Antibody design against scytalone dehydratase-like protein Arp1

Target, Arp1 (residues written without a prefix): MPAKVTPEDALYLSAIAFDWADSFDTKSANGQDWDRLRQILAPILNVDYSFLSGPRDESMTAEDFIAFASGENMLGSSLIDTQHLIGASKYNWISETVVQGAHQVRAAHQKYTDSTKATVEAKGHGHALVYIKYSKTGGEWKLCGIKPTMYWSEYNIAKIWGHGG

Starting antibody Fv (heavy chain H: and light chain L:, each numbered sequentially): VH: EVQLVESGGGLVQPGGSLRLSCAASGFSLQYWLMSWVRQAPGKGLEWVANIQDYFGNIYYLDSLKGRFTISRDNAKNSLYLQMNSLRAEDTAVYYCARMPVGGKSLDYPWGQGTLVTVSS VL: DIQMTQSPSSLSASVGDRVTITCRASQGDSLGFAWYQQKPGKAPKLLLYAADKLQSGVPSRFSGSGSGTDFTLTISSLQPEDFATYYCQQLYNGRWTFGQGTKVEIK

Folding the sequences together gives this model.
Amino acid sequence: MPAKVTPEDALYLSAIAFDWADSFDTKSANGQDWDRLRQILAPILNVDYSFLSGPRDESMTAEDFIAFASGENMLGSSLIDTQHLIGASKYNWISETVVQGAHQVRAAHQKYTDSTKATVEAKGHGHALVYIKYSKTGGEWKLCGIKPTMYWSEYNIAKIWGHGG
Amino acid sequence: EVQLVESGGGLVQPGGSLRLSCAASGFSLQYWLMSWVRQAPGKGLEWVANIQDYFGNIYYLDSLKGRFTISRDNAKNSLYLQMNSLRAEDTAVYYCARMPVGGKSLDYPWGQGTLVTVSS
Amino acid sequence: DIQMTQSPSSLSASVGDRVTITCRASQGDSLGFAWYQQKPGKAPKLLLYAADKLQSGVPSRFSGSGSGTDFTLTISSLQPEDFATYYCQQLYNGRWTFGQGTKVEIK
Repeated sequence: MPAKVTPEDALYLSAIAFDWADSFDTKSANGQDWDRLRQILAPILNVDYSFLSGPRDESMTAEDFIAFASGENMLGSSLIDTQHLIGASKYNWISETVVQGAHQVRAAHQKYTDSTKATVEAKGHGHALVYIKYSKTGGEWKLCGIKPTMYWSEYNIAKIWGHGG
Repeated sequence: EVQLVESGGGLVQPGGSLRLSCAASGFSLQYWLMSWVRQAPGKGLEWVANIQDYFGNIYYLDSLKGRFTISRDNAKNSLYLQMNSLRAEDTAVYYCARMPVGGKSLDYPWGQGTLVTVSS
Repeated sequence: DIQMTQSPSSLSASVGDRVTITCRASQGDSLGFAWYQQKPGKAPKLLLYAADKLQSGVPSRFSGSGSGTDFTLTISSLQPEDFATYYCQQLYNGRWTFGQGTKVEIK
């Protein structure tokens, strides 16, 4: 039998997953805290957003990932509010150095017509299983890969993601 | 190290065409908001065009639509500006820039600029 | 396009002065709002992004404030290297506009 992920490691990994999710969701008057996301990322990531018509890049730099995620036609828009609710998670060693988490995620998205946020333009909600890879770098766990898969979505998530003029 | 290098500027007659290039290194430009910005001699900065993030949405200054076309080649990690039907008022230094959108970055490069002169 | 109105168009000041530059944007928000510095013959340099966040390597005497349509750049104690032209910039809905610039000159 492969070694189990320890309860202590699972707690650290769950904190990273929370920071990943909350980096999109928590906003200040001047936007999201992308430094929080940067701090949990490995320097190089295996990214597979192809299920969501996004990039597939087996060696994406952390800065390139942040640029993708923070784009105006992504979740960096000041007109979009989100909540990435993480449910149950399951952690498995997939190599001697890498743990994969399977995370239940409901991602709610709401886009407004303007910065007053008085009028909703669109909603898009995803019901997903998100696979996240974690490795230790310098004695710290880091996110080193991500692959969202979608069970189903409701409303118009395409109007939220990648949609522009 | 992140760098942007413009090329392709020069002297061109009114009504002519010119293609500017911007070679990027140290990052994959397809994931970033990339811009052309110009500055006429003695004048302020004027935005020309954007190509957004990975999804490639494109925006132009309204007065330049139809004459200018921004594009990119992700395999060559390069940004382009095709300029047609050039006029004297298009004379400017043209900058390629990676834009500060949605987050802190230690390096938001602009290129050195390439001069386009439109005169007979 | 976004209309940007920057004030004043120029000012004269002495080393040590407090300098305030304002910018009004017809559309947009603080997330897409930035301030740039440009010296003659050089490309512009980012000073502040998201209205009030200091770019790495920029001295703390530079600060920004504002939200909605009105934004301010403040230099708390002007230094010799701060004599330059300053531009506000808004990015909103993929569109990008600079203010007309403010030239800060030695008195």

All structures and binding effects here are computed, and it would take experiments to confirm them.

1. The starting design is the first baseline. In CDR-H1, H:F27 only grazes D64. What does H:F27I do to binding? Prediction: affinity is expected to fall sharply, and the baseline stands. The variant cannot be placed reliably on the target. So light a contact hardly explains the loss, but a ring at this position often supports CDR-H1 from within, and a branched isoleucine may do that poorly.

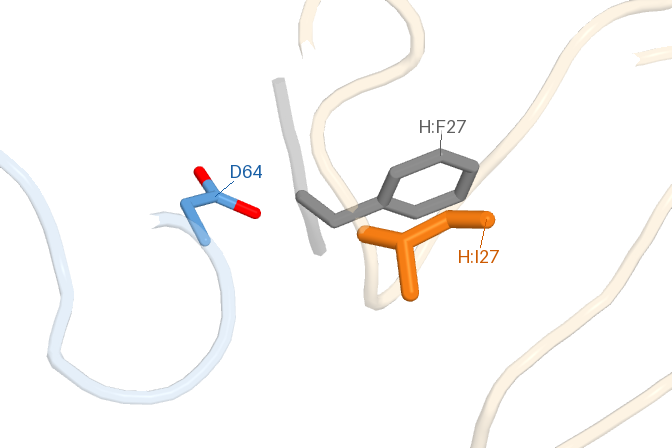
H:F27I near D64, with the old side chain in gray, the new one in orange and the target in blue. Each close-up shows one of several predicted models, with close polar atoms joined by dashes; the text follows the consensus of the predictions, so the two can differ.

2. H:W32, in the same loop, lies against helix residues E63, D64 and A67 and hydrogen-bonds to D64. How does H:W32P fare? Prediction: the change is expected to reduce affinity greatly and is dropped. No dependable binding mode emerges. Proline has neither the broad indole surface nor its hydrogen-bond donor, and it restricts the backbone, any of which could matter.

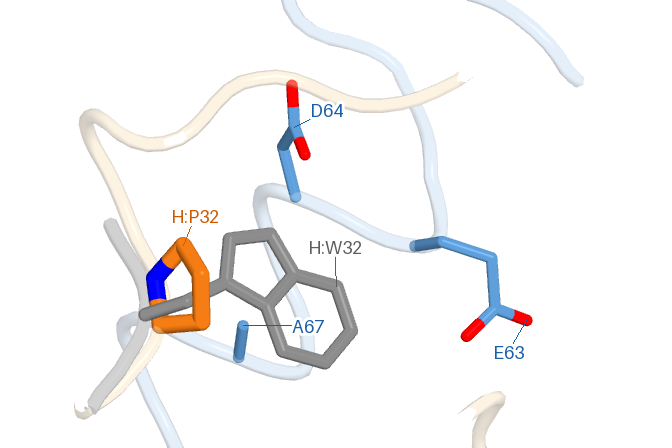
H:W32P laid onto the baseline pose, with E63, D64 and A67.

3. In CDR-H3, H:K104 brushes R38, which carries the same charge. What follows from H:K104Y? Prediction: affinity is essentially unchanged, so lysine stays. The tyrosine rests against W34, R38 and I66, while H:W32 loses its packing against D64. The gain in one place may be offset by the loss in the other.

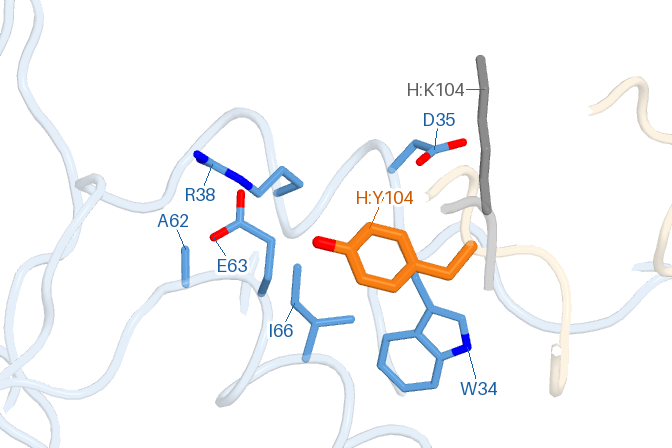
H:K104Y among W34, D35, R38, A62, E63 and I66.

4. H:Y54 in CDR-H2 covers G54, P55 and F68. L:S30 in CDR-L1 just reaches N30, and L:D52 in CDR-L2 has no lasting target contact. What is the effect of H:Y54F+L:S30W+L:D52Q? Prediction: the set is predicted to impair binding and is discarded. H:F54 keeps the tyrosine's partners, L:W30 spreads over A29, N30 and G31, and L:Q52 skims N30. These contacts do not explain the decline, and no single change can be blamed.

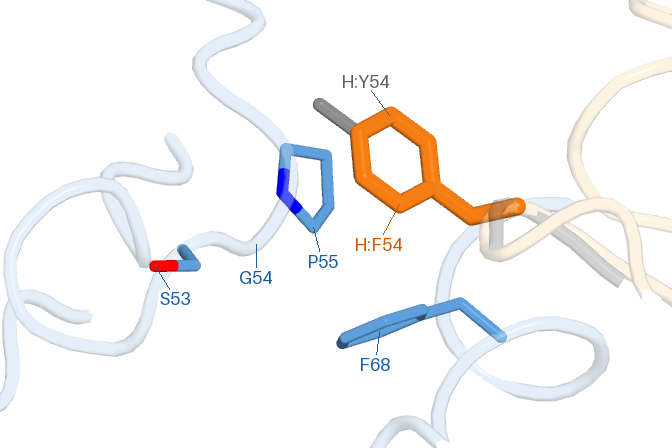
H:Y54F beside S53, G54, P55 and F68.

5. H:V101 in CDR-H3 makes glancing contact with S70 and E72. How does H:V101P compare? Prediction: affinity is expected to rise, and this variant becomes the baseline. The proline itself only brushes S70. Elsewhere, H:N57 meets N73 and L:Y92 hydrogen-bonds to the S115 backbone, although H:W32 loses its packing against D64. The benefit may be indirect, coming from a loop shape that seats the antibody better.

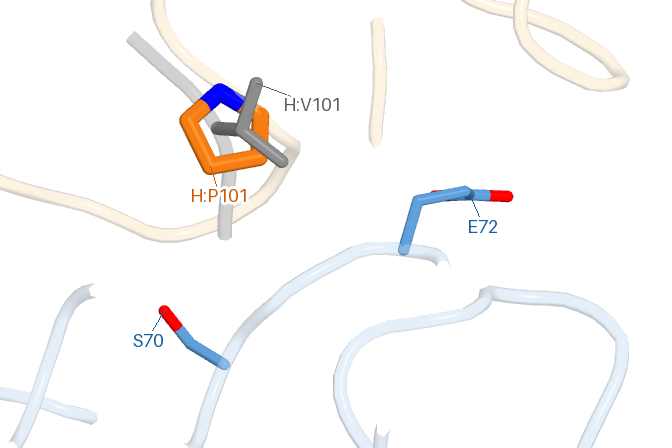
H:V101P near S70 and E72.

6. H:S105, also in CDR-H3, hydrogen-bonds to R38. What happens with H:S105R? Prediction: the change is expected to enhance affinity and joins H:V101P in the baseline. The arginine has no persistent target partner. However, H:W32 regains its packing against D64, H:F55 reaches G54 and H:P101 meets I66, while L:L31 leaves S78. A small resettling of the interface may be responsible, perhaps helped by added positive charge near a site with several acidic residues.

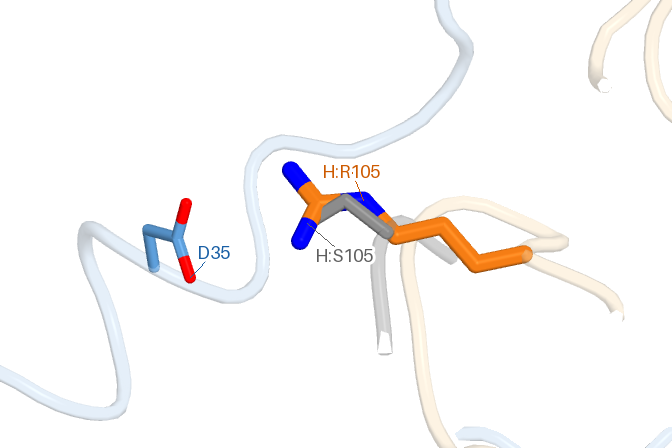
H:S105R near D35, with the previous binder laid onto the new pose.

7. The backbone of H:G102 in CDR-H3 hydrogen-bonds to S70. What does this round's change, H:G102D, bring? Prediction: affinity is predicted to be lower, and glycine is retained. The aspartate lies against W34, but the bond to S70 is gone. H:P101 loses I66, and H:K104 loses a salt bridge with E72 and a hydrogen bond to the G76 backbone. Glycine probably permits a close approach or a backbone turn that aspartate disturbs.

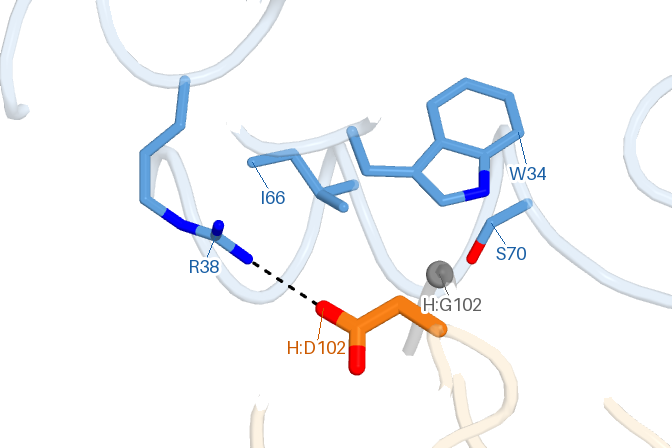
H:G102D with W34, R38, I66 and S70.

8. H:Y54 covers G54, P55 and F68, while H:N57 in CDR-H2 lies against G164 and hydrogen-bonds to its backbone. H:G103 in CDR-H3 has no regular partner. How does H:Y54S+H:N57G+H:G103D perform? Prediction: affinity is expected to drop steeply, so none of these is kept. H:S54 bonds to the S53 backbone, H:G57 grazes N73 and G162, and H:D103 forms a salt bridge with R38 but sits near the like-charged D35. H:F55 gains Y49 and L52 while losing G162, and CDR-H3 loses its I66 and S70 contacts. Lost aromatic packing and charge repulsion are both plausible causes, but they cannot be separated here.

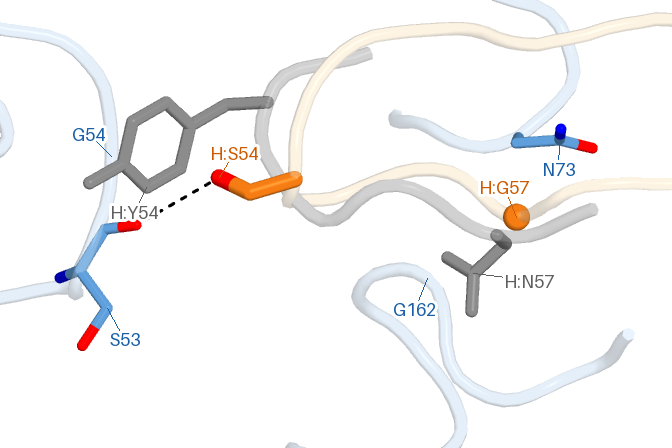
H:Y54S and H:N57G near S53, G54, N73 and G162, with the baseline binder laid onto the new pose.

9. H:Y31 in CDR-H1 nestles among P55, M60, D64 and F68, hydrogen-bonds to D57 and shares a backbone hydrogen bond with F68. H:L33 lightly meets E72, and H:N57 holds G164. What comes of H:Y31W+H:L33I+H:N57E? Prediction: the combination is predicted to impair binding severely, and the baseline remains. The model finds no trustworthy arrangement for the complex. Enlarging a residue as well connected as H:Y31 is a possible cause, though this round alone cannot establish that.

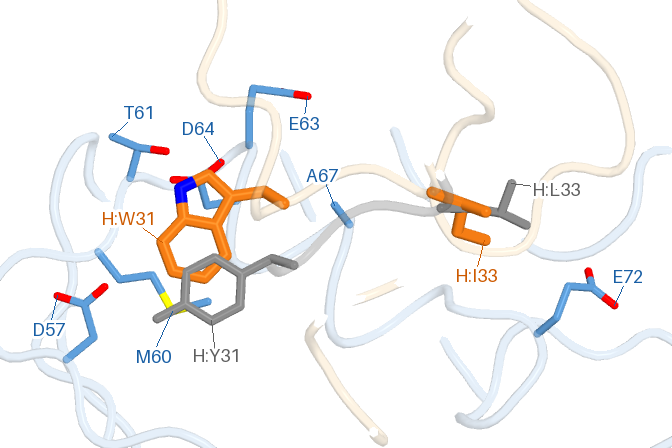
H:Y31W and H:L33I laid onto the baseline pose, with D57, M60, T61, E63, D64, A67 and E72.

10. L:L31 in CDR-L1 rests against N30 and G31. Does L:L31V alter binding? Prediction: affinity holds about level, and leucine stays. The shorter valine only skims A29, N30 and G31, while H:D53 picks up contact with N73. Close packing by this light-chain residue seems to matter little.

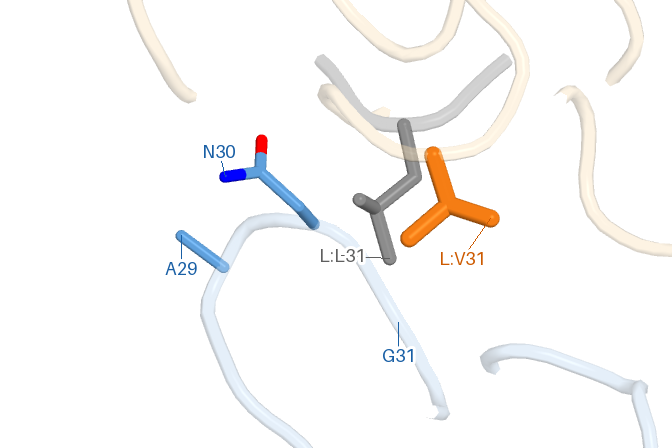
L:L31V beside A29, N30 and G31.

11. H:N57 contacts G164, near the target's C-terminus, through packing and a hydrogen bond. What does H:N57Y do? Prediction: there is no appreciable shift in affinity, so the change is not adopted. The ring lies along N73, G162 and G164. H:Y59 gains a hydrogen bond to N73 and H:L33 meets E72, but H:F55 gives up F68 and G162 for S53. There appears to be room for tyrosine, with gains and losses roughly cancelling.

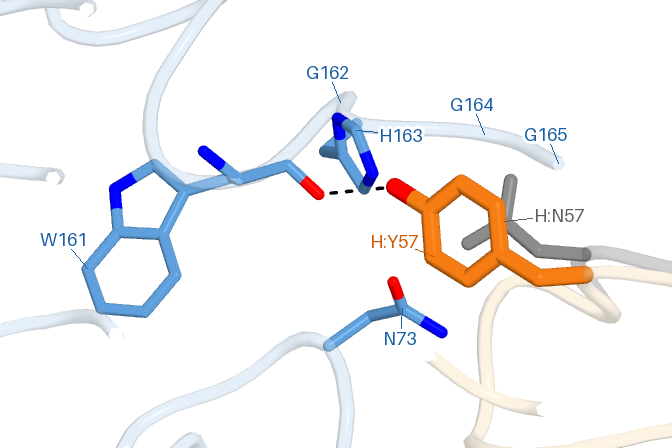
H:N57Y with N73 and the stretch from W161 to G165.

12. H:Y31 sits among P55, M60, D64 and F68, with hydrogen bonds to D57 and the F68 backbone. What is the result of H:Y31W alone? Prediction: affinity is expected to be far lower, and tyrosine is kept. The antibody shifts, leaving the tryptophan against S50 and R56. H:S28 and H:W32 lose hydrogen bonds to D64, and new contacts from H:F55 to W161 and from H:P101 to P55 and M60 do not appear to compensate. Tryptophan is bulkier and lacks the hydroxyl, so it probably cannot take the tyrosine's place. This change could by itself account for the loss in round 9.

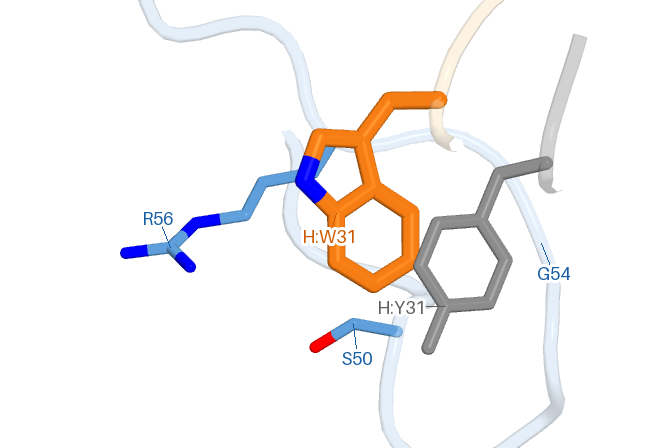
H:Y31W near S50, G54 and R56, with the baseline binder laid onto the new pose.

13. In CDR-L3, L:G94 has only a faint contact with E72. How does L:G94N fare? Prediction: affinity stays much the same, as does the baseline. The asparagine finds no stable partner, and hydrogen bonds from H:G102 to S70, H:K104 to G76 and L:D29 to S78 disappear. The contacts do not explain the even result, though it suggests that these bonds are not decisive.

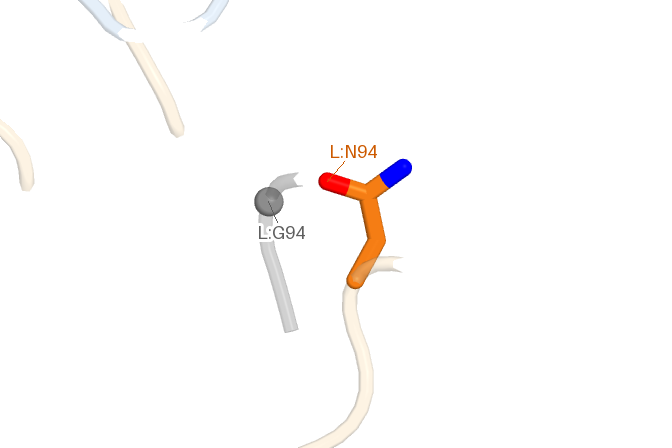
L:G94N, with no target residue close enough to be drawn.

14. H:F55 in CDR-H2 lies against G54, F68, M74 and G162. H:N57 holds G164, and H:P101 rests on I66 and A67. What follows from H:F55Y+H:N57F+H:P101A? Prediction: the set is expected to reduce affinity sharply and is left behind. The modelled complex is too uncertain to yield contacts. Neighboring rings might crowd CDR-H2, but tyrosine was tolerated at H:57, so size alone is an incomplete explanation.

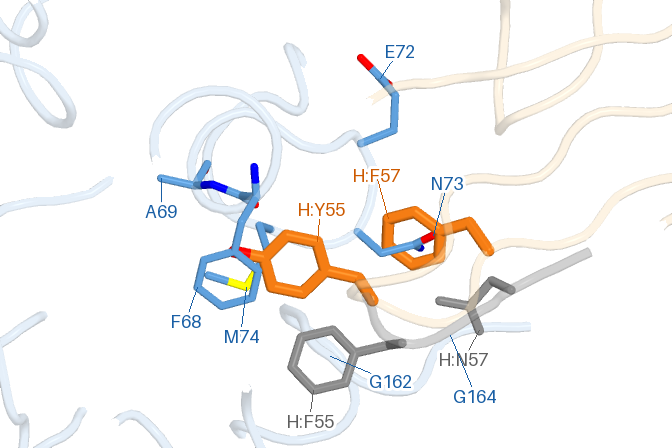
H:F55Y and H:N57F laid onto the baseline pose, with F68, A69, E72, N73, M74, G162 and G164.

15. H:F27 grazes D64, H:Q52 in CDR-H2 brushes E72 and N73, and H:P101 sits against I66 and A67. What is the effect of H:F27R+H:Q52S+H:P101Y? Prediction: a large fall in affinity is expected, leaving the baseline in place. No credible pose is obtained. Losing the H:F27 ring echoes round 1, and tyrosine at H:101 may crowd the helix, but neither effect is isolated.

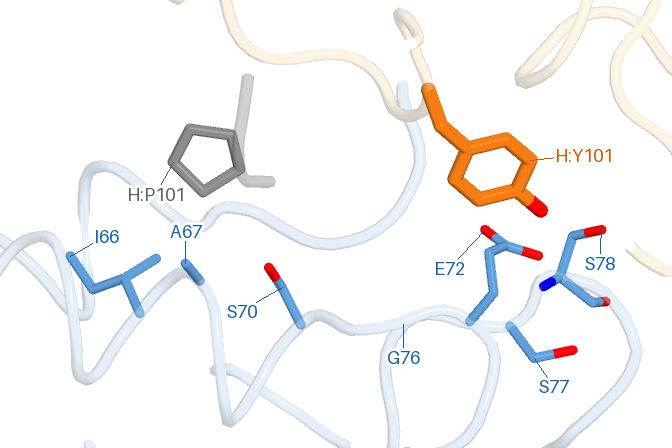
H:P101Y laid onto the baseline pose, with I66, A67, S70, E72, G76, S77 and S78.

16. H:F55 contacts G54, F68, M74 and G162, H:P101 contacts I66 and A67, and H:D107 in CDR-H3 has no consistent target partner. How does H:F55Y+H:P101A+H:D107F compare? Prediction: the set is predicted to improve binding and becomes the baseline. H:Y55 keeps the old partners and adds S53, H:A101 keeps I66 and A67, and H:F107 stays unengaged. H:Q52 gains a hydrogen bond to N73, and H:R105 takes over the E72 salt bridge from H:K104. The hydrogen bonds from H:K104 to G76 and L:D29 to S78 are lost. Broader packing or removal of a negative charge may help, but no change earns the credit alone. Since H:F55Y and H:P101A also appeared in round 14, the contrast points to harm from H:N57F, help from H:D107F, or both.

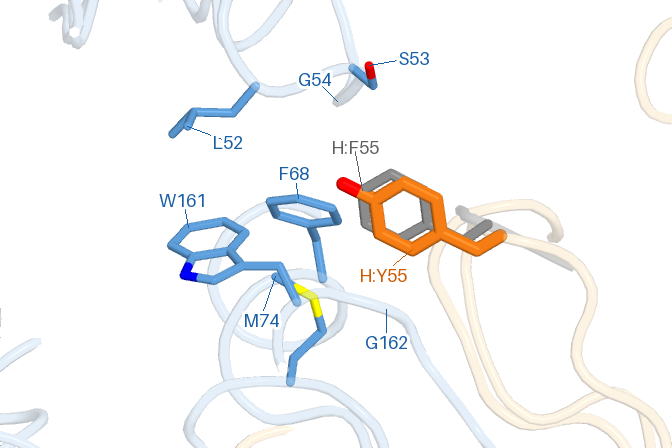
H:F55Y among L52, S53, G54, F68, M74, W161 and G162.

The best design overall is that of round 16, which differs from the start by H:F55Y+H:V101A+H:S105R+H:D107F. Its predicted affinity is much higher than the start's, and its interface is modelled with confidence.

Final sequence: VH: EVQLVESGGGLVQPGGSLRLSCAASGFSLQYWLMSWVRQAPGKGLEWVANIQDYYGNIYYLDSLKGRFTISRDNAKNSLYLQMNSLRAEDTAVYYCARMPAGGKRLFYPWGQGTLVTVSS VL: DIQMTQSPSSLSASVGDRVTITCRASQGDSLGFAWYQQKPGKAPKLLLYAADKLQSGVPSRFSGSGSGTDFTLTISSLQPEDFATYYCQQLYNGRWTFGQGTKVEIK

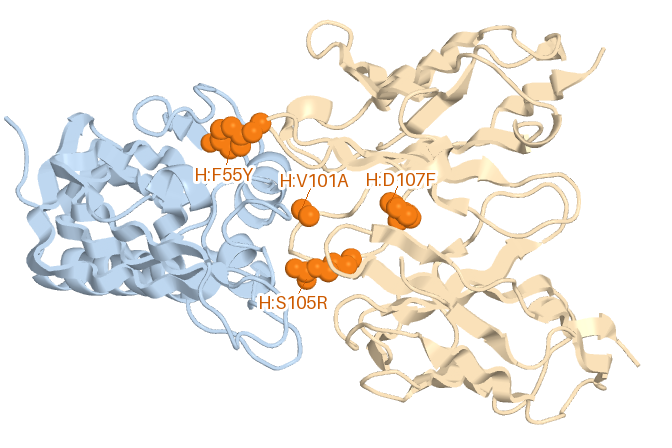
The final complex, with the target in pale blue, the binder in pale orange and side chains that differ from the start as orange spheres.

The predictions favor a heavy-chain grip on the target's helix around E63 to S70 and the loops beside it. CDR-H1 supplies hydrogen bonds to D64 from H:S28 and H:W32, with the tryptophan lying along the helix. It also supplies a tyrosine at H:31 that fits among P55, M60 and F68 and bonds to D57. In CDR-H2, aromatic rings at H:54 and H:55 cover G54, P55, F68 and M74, while polar residues at H:52, H:53 and H:57 engage N73.

In CDR-H3, the predictions favor compact alanine or proline at H:101 against I66 and A67, glycine at H:102 beside S70, and arginine at H:105, which finally pairs with E72 and the G76 backbone. The light chain plays a smaller part, at N30, E72 and S115. Extra aromatic contact at H:57 or H:104 brings no predicted gain. The predictions argue against replacing H:F27, enlarging H:Y31, placing proline at H:32 or placing aspartate at H:102 and, less certainly, against shrinking H:Y54 or putting an acid near D35.